Target sequence: MNRRNYLKTMAVAGAATAAVGEAAGAPPIQLHVDLDVEAAKEKELVSNFQTIFKPTISKQPGFVEVKLMKLRKAMKGSAPANTSYRLLISFQTEEQRVTWVATADHQRVWPSIEKNLKGDKFSAVLFDLA

Starting nanobody (VHH) sequence: EVQLVESGGGLVQPGGSLTLSCAASGFTFKRYVMAWYRQAPGKKRELVAYILIDGSANYMDSVKGRFTISRDNAKNSVYLQMNSLRAEDTAVYYCAKFEGFGNPGSESYYDYWGQGTLVTVSS

This is the structural model for those sequences.
Amino acid sequence: MNRRNYLKTMAVAGAATAAVGEAAGAPPIQLHVDLDVEAAKEKELVSNFQTIFKPTISKQPGFVEVKLMKLRKAMKGSAPANTSYRLLISFQTEEQRVTWVATADHQRVWPSIEKNLKGDKFSAVLFDLA
Amino acid sequence: EVQLVESGGGLVQPGGSLTLSCAASGFTFKRYVMAWYRQAPGKKRELVAYILIDGSANYMDSVKGRFTISRDNAKNSVYLQMNSLRAEDTAVYYCAKFEGFGNPGSESYYDYWGQGTLVTVSS
């Protein structure tokens, strides 16, 4: 558990957003989740994303976008470890994204993605849009 | 700073009851899943129950029907009512805050933990 780093990350992201923010409100945030998908389950993953996960998350307050992307190749350097797909999730605010994850809807639909992975390890990073 | 302060632990006889409380501060409590974990001596910390923001709850099998997790968003508090206590329930009980990513059933997704409150079930 990395409590101190999480708090520092949130505080820095908030400060950076405020320093760069436009008059039209703060830019949205993006969560990038690296998925290690079992090759035999790729079609199921894509189908579940389109028919179960995406319709549900798209109705949530503050939702901006969601994309499931297949890694094509590393252009420079090494590809992220244990990554065959990336799930991009964008909300207007981090508080709205956190609320989404705490809902019964998320509890119901997240397994439709998670069950297609080789293990239970995720690599995820949160970005502010500059 | 996020703080979680547990209370209500103590010594109780088998078959007895206790209510644990966790007072939370430093975050928007109503937006987060909250959980109770426990750790018996020499064992790994294990999930007891977690509660979603709408009040729906999940329990480990061995406590279903005996324990009830609840939350009071106005008081920023989460509770664990423990009934029909058994010797195997003896442990330090921890309140935990979900970080907002992943599966609330997995310990690795909780970023803040209280100091714990000891529950001892003994004759």

The target is a twin-arginine translocation signal domain-containing protein from Acidobacteriota. The site runs along a mostly helical stretch from E95 to E114 and includes strand residues L31, V33 and A124 and loop residue F122. Each chain is numbered sequentially, without an antibody numbering scheme. All structures and binding outcomes here are computed, not measured.

Each candidate is made from, and compared with, the best design so far, called the reference. Mutations are always in the binder.

## Candidate 1: I53V

Binder I53, in CDR2, rests against target A102, and their backbones share a hydrogen bond. What does I53V do to the interaction?

It is predicted to loosen it, and no reliable pose emerges. Valine keeps the same backbone groups, so the missing carbon may matter for packing.

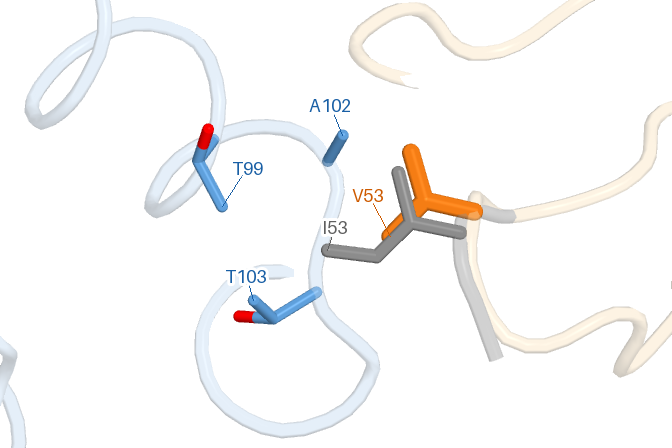
I53V beside target T99, A102 and T103, with the old side chain in gray, the new one in orange and target residues in blue. Here and below, any dashes link polar atoms that lie close in one sampled model; the text follows the consensus of the predictions, so the two can differ.

## Candidate 2: I53L

I53L keeps the size of the side chain on target A102 but moves its branch point. Is it worth synthesizing for tighter binding?

No, it is predicted to bind worse, and its placement is uncertain. With valine also falling short, the position may need both the length and the shape of isoleucine.

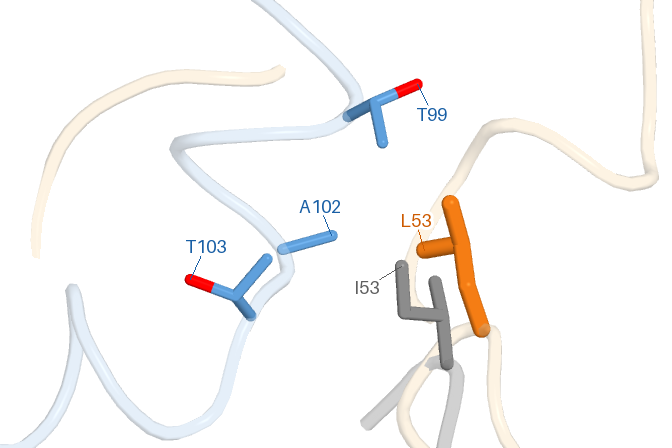
I53L beside target T99, A102 and T103.

## Candidate 3: F101W

Binder F101, in CDR3, nestles among target L31, V33, F122 and A124. What consequence does F101W have for binding?

Predicted binding becomes much weaker, with no dependable pose. This hydrophobic pocket may be unable to accommodate the larger indole ring.

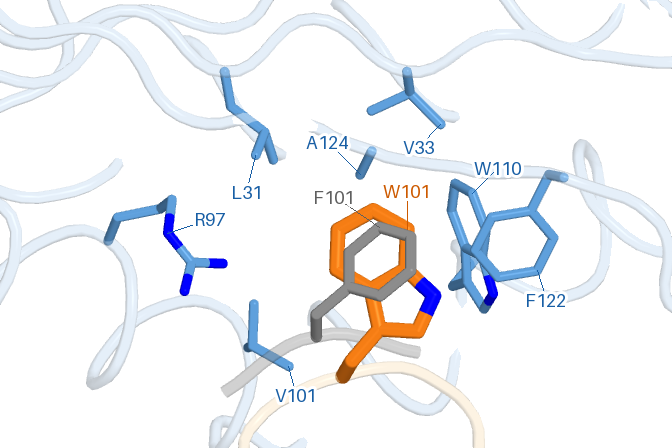
F101W among target L31, V33, W110, F122 and A124.

## Candidate 4: Y50K

Binder Y50, in CDR2, hydrogen-bonds to target Q107. How does Y50K affect the interaction?

The modelled interaction loosens greatly, and the binder cannot be placed with confidence. Lysine can also donate hydrogen bonds, so the lost ring or the added charge is the likelier cause.

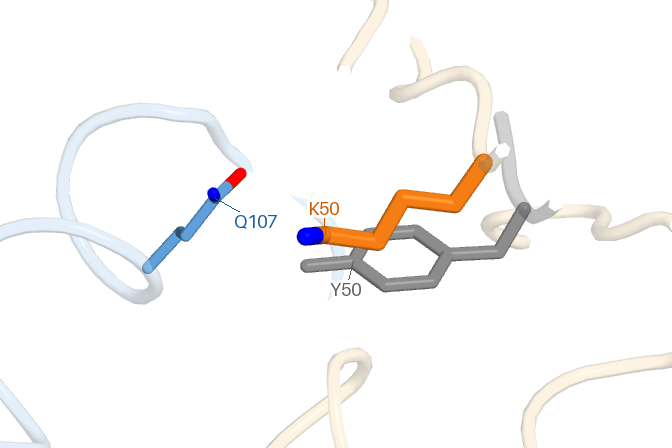
Y50K near target Q107.

## Candidate 5: E99D and Y109D

In CDR3, binder E99 has a backbone hydrogen bond with target Y6, and binder Y109 lies against target F122. Is a variant with aspartate at both positions worth making?

No, it is expected to bind worse. Neither aspartate keeps a stable contact with the target. Both may be too short to reach it, but their effects cannot be separated here.

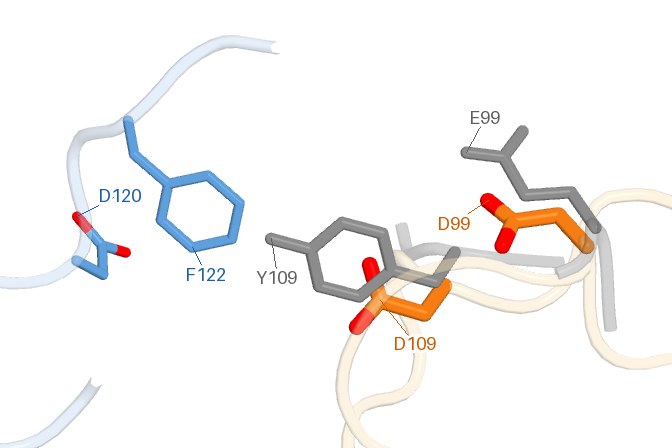
E99D and Y109D with target D120 and F122.

## Candidate 6: F101H

F101H puts a smaller, polar ring in place of the phenyl group that meets target L31, V33, F122 and A124. What follows for binding?

Computed binding becomes weaker. Histidine keeps target L31 but trades the other partners for V101, H106 and W110. Taken with the tryptophan result, this suggests a pocket suited to a nonpolar ring of phenylalanine's size.

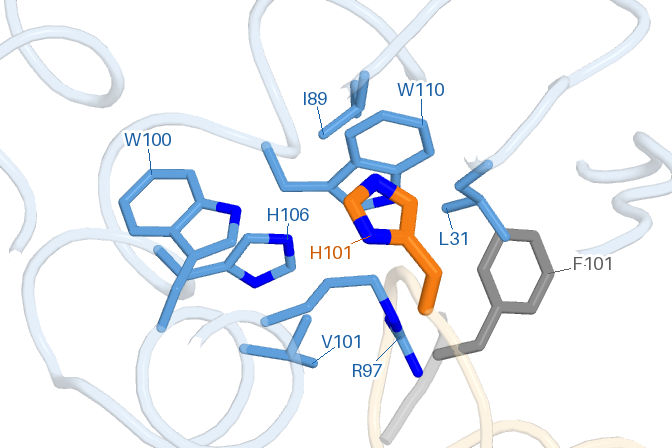
F101H among target L31, V101, H106 and W110.

## Candidate 7: I53V and G102I

Binder I53 sits on target A102, while binder G102, in CDR3, only grazes target V101, H106 and W110. What do I53V and G102I together do to the interaction?

They loosen it sharply in the prediction, leaving no trustworthy pose. I53V alone costs less, so G102I probably adds harm, perhaps by crowding the target or restricting the loop's backbone.

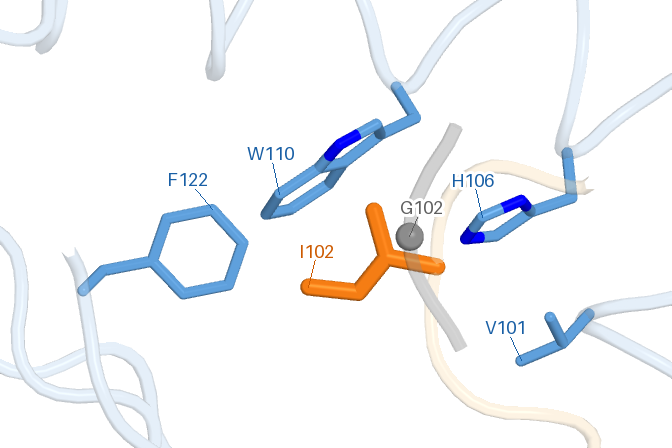
G102I near target V101, H106, W110 and F122.

## Candidate 8: V33L

Binder V33, in CDR1, touches target A102. Does V33L merit synthesis if the goal is tighter binding?

Yes, it is predicted to bind better, and it becomes the reference. L33 still touches target A102. Binder T28 gains a hydrogen bond to target E95, binder R31 now bonds to target T99 through backbone, and binder E99 approaches the like-charged target E94. The longer side chain may fill space better and subtly reseat CDR1.

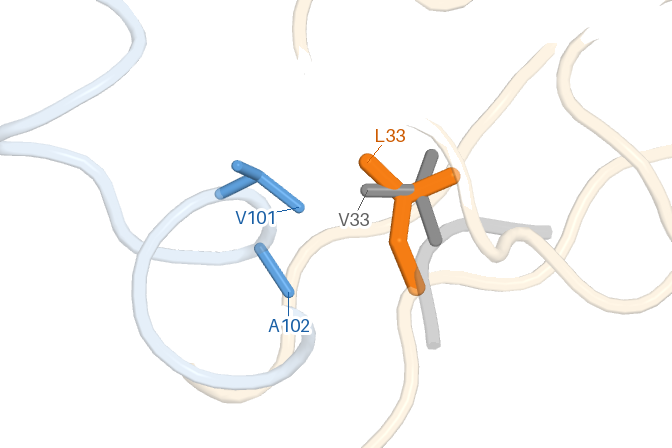
V33L beside target V101 and A102.

## Candidate 9: Y32H and Y50I

Binder Y32, in CDR1, leans on target E95 and V98, while binder Y50 both packs against and hydrogen-bonds to target Q107. What consequence do Y32H and Y50I have?

Binding is predicted to become much weaker, and no clear pose is found. Removing two tyrosines may strip away packing surface, though neither mutation can be blamed individually.

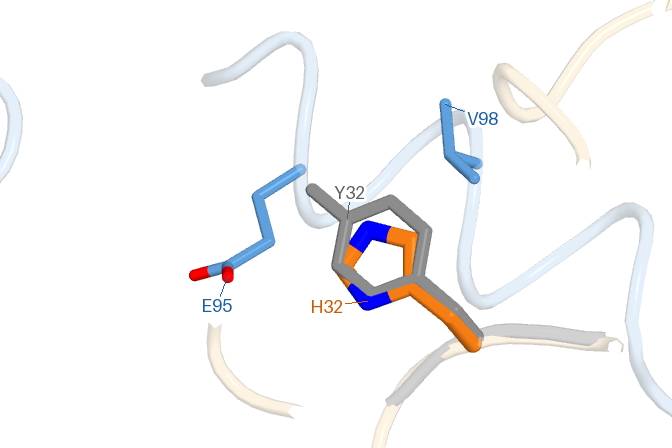
Y32H near target E95 and V98, with the variant laid onto the earlier design's pose.

## Candidate 10: Y32K

Y32K replaces the ring lying on target E95 and V98 with a flexible, positively charged chain. What does this do to the interaction?

It loosens the modelled interaction. K32 retains target V98 but forms no salt bridge with E95, suggesting that a broad ring serves better here than a complementary charge.

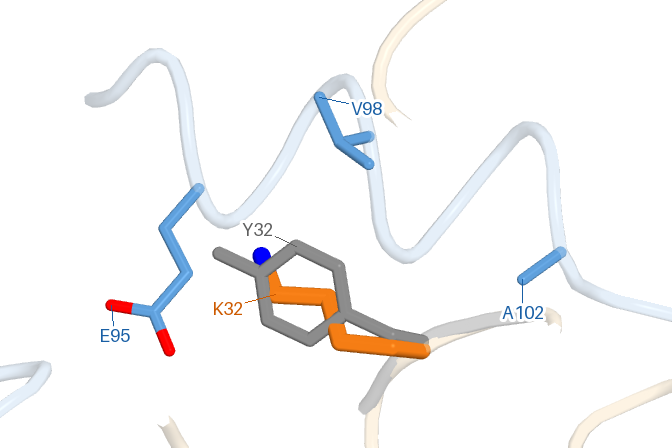
Y32K near target E95, V98 and A102, with the old binder laid onto the new pose.

## Candidate 11: L33I and E99D

Binder L33 contacts target A102. Binder E99 lies near target E94 and has a backbone hydrogen bond with target R97. Is L33I plus E99D worth synthesizing?

No, weaker binding is expected. I33 keeps target A102, but D99 has no lasting contact. Binder T28 loses its bond to target E95, and binder R31 returns to its original bond with target T99. E99D has now appeared in two unfavorable pairs, which casts suspicion on it without isolating it.

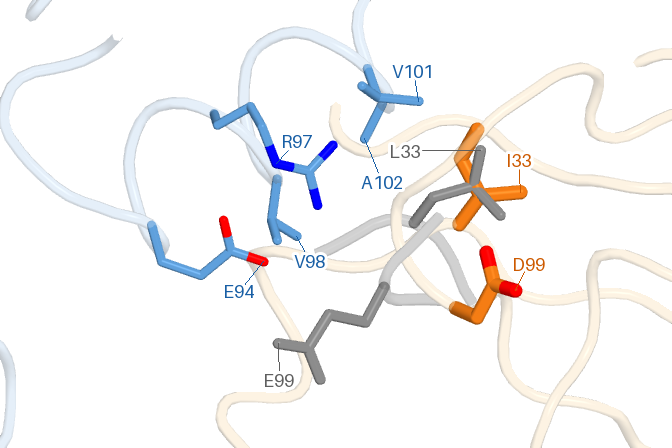
L33I and E99D with target E94, R97, V98, V101 and A102.

## Candidate 12: L33H

L33H exchanges the leucine on target A102 for an imidazole ring. What happens to binding?

Predicted binding becomes far weaker, with no settled pose. A flat, polar ring probably suits the alanine's methyl group less well than an aliphatic chain does.

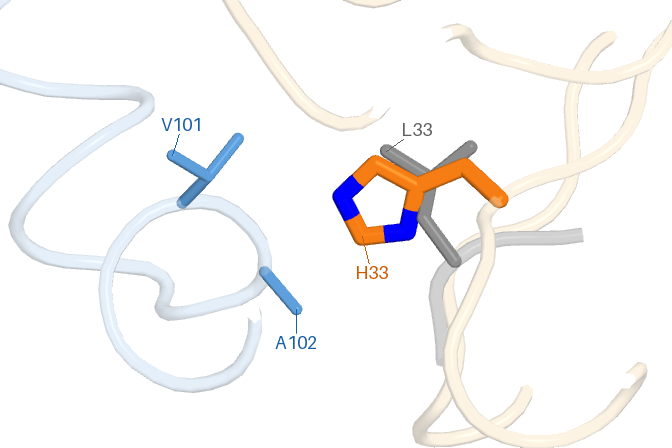
L33H beside target V101 and A102.

## Candidate 13: N103S and P104A

In CDR3, binder N103 just brushes target W110 and E114, and binder P104 hardly reaches target Q107. What do N103S and P104A do to the interaction?

They are predicted to tighten it, and both join L33 in the reference. S103 hydrogen-bonds to target E114, while binder A104 and G102 make backbone hydrogen bonds with target Q107. That glutamine also gains contact with binder L33 and loses its bond to binder Y50. Binder T28 releases target E95, and binder R31 regains its original bond to target T99.

Removing proline frees a backbone NH, and serine may fit better beside target E114, but the credit belongs to the pair.

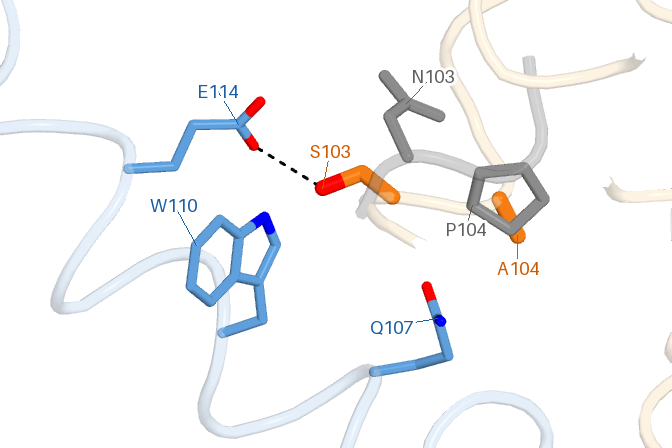
N103S and P104A with target Q107, W110 and E114.

## Candidate 14: L33I

Binder L33 now touches both target A102 and Q107. Is L33I alone worth making for tighter binding?

Yes, predicted binding improves, and I33 is carried forward. Its partners are unchanged, so the contacts do not explain the gain. The contrast with candidate 11 could reflect either the absence of E99D or the altered CDR3.

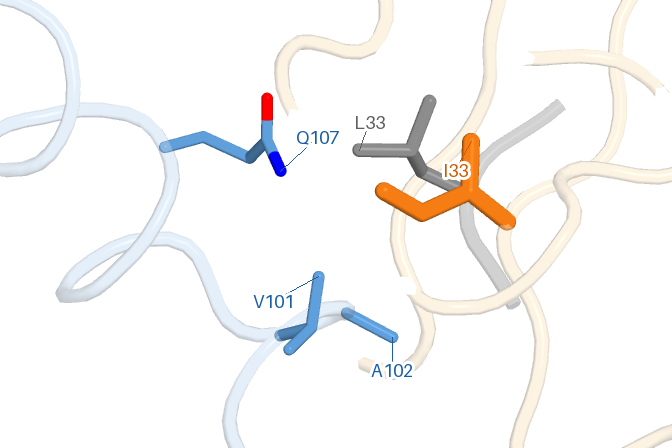
L33I beside target V101, A102 and Q107.

## Candidate 15: Y109D

Binder Y109 rests on target F122 and now also hydrogen-bonds to target E114. What consequence does Y109D have by itself?

Computed binding becomes weaker, and D109 makes no persistent contact. Beyond losing the ring, the mutation brings a negative charge toward target E114 and D120, which may repel it.

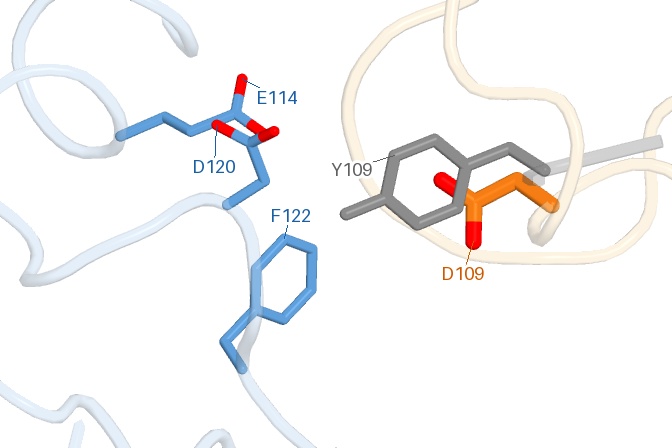
Y109D near target E114, D120 and F122.

## Candidate 16: Y109R

Y109R substitutes a long, positive side chain for the same tyrosine at target E114 and F122. What does it do to the interaction?

Nothing notable: the predicted interaction holds, and the reference keeps Y109. Arginine only skims target F122, and binder S103 loses its bond to target E114. Its charge may compensate in this acidic neighborhood, as aspartate's could not.

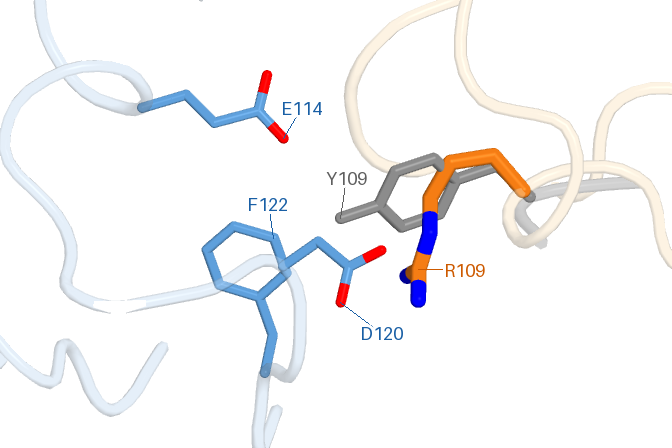
Y109R near target E114, D120 and F122.

## Candidate 17: L52H

Binder L52, in CDR2, lies against target A104. Is L52H worth synthesizing for tighter binding?

Probably not, as predicted binding is about the same, and L52 stays. Histidine touches target T103, A104 and Q107, and binder A104 gains packing against target Q107. The cost of partly burying a polar ring may cancel the added contact.

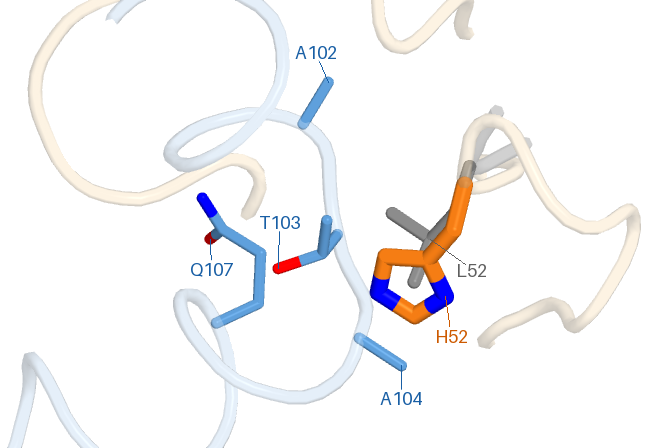
L52H beside target A102, T103, A104 and Q107.

## The resulting design

The best design is candidate 14, which differs from the start by V33I, N103S and P104A. It is predicted to bind far better than the starting nanobody, with a confidently modelled interface.

Final sequence: EVQLVESGGGLVQPGGSLTLSCAASGFTFKRYIMAWYRQAPGKKRELVAYILIDGSANYMDSVKGRFTISRDNAKNSVYLQMNSLRAEDTAVYYCAKFEGFGSAGSESYYDYWGQGTLVTVSS

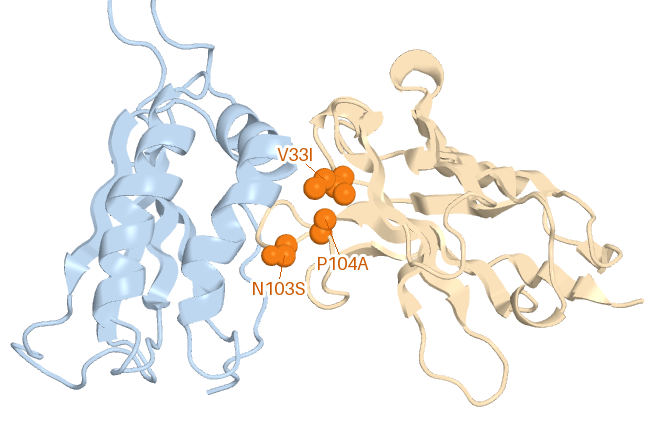
The whole final complex, with the target in pale blue, the binder in pale orange and side chains that differ from the start as orange spheres.

## What this target wants from a binder

The predictions favor closely fitted nonpolar side chains: binder F101 in the pocket of target L31, V33, F122 and A124, and binder I33 and I53 around target A102. Binder Y32 covers target V98. Binder F98 meets target V101 and binder R31 forms a salt bridge with target E95, though neither of these is tested by mutation.

On the polar part of the site, they favor small residues at binder positions 102 to 104, with backbone hydrogen bonds to target Q107 and a serine reaching target E114. There is some latitude at binder position 109, for tyrosine or arginine, and at 52, for leucine or histidine.

In the binder, the predictions argue against tryptophan or histidine at 101, valine or leucine at 53, histidine at 33, lysine at 32 or 50, and aspartate at 109. G102I, E99D, Y32H and Y50I also deserve caution, although they appear only in combinations.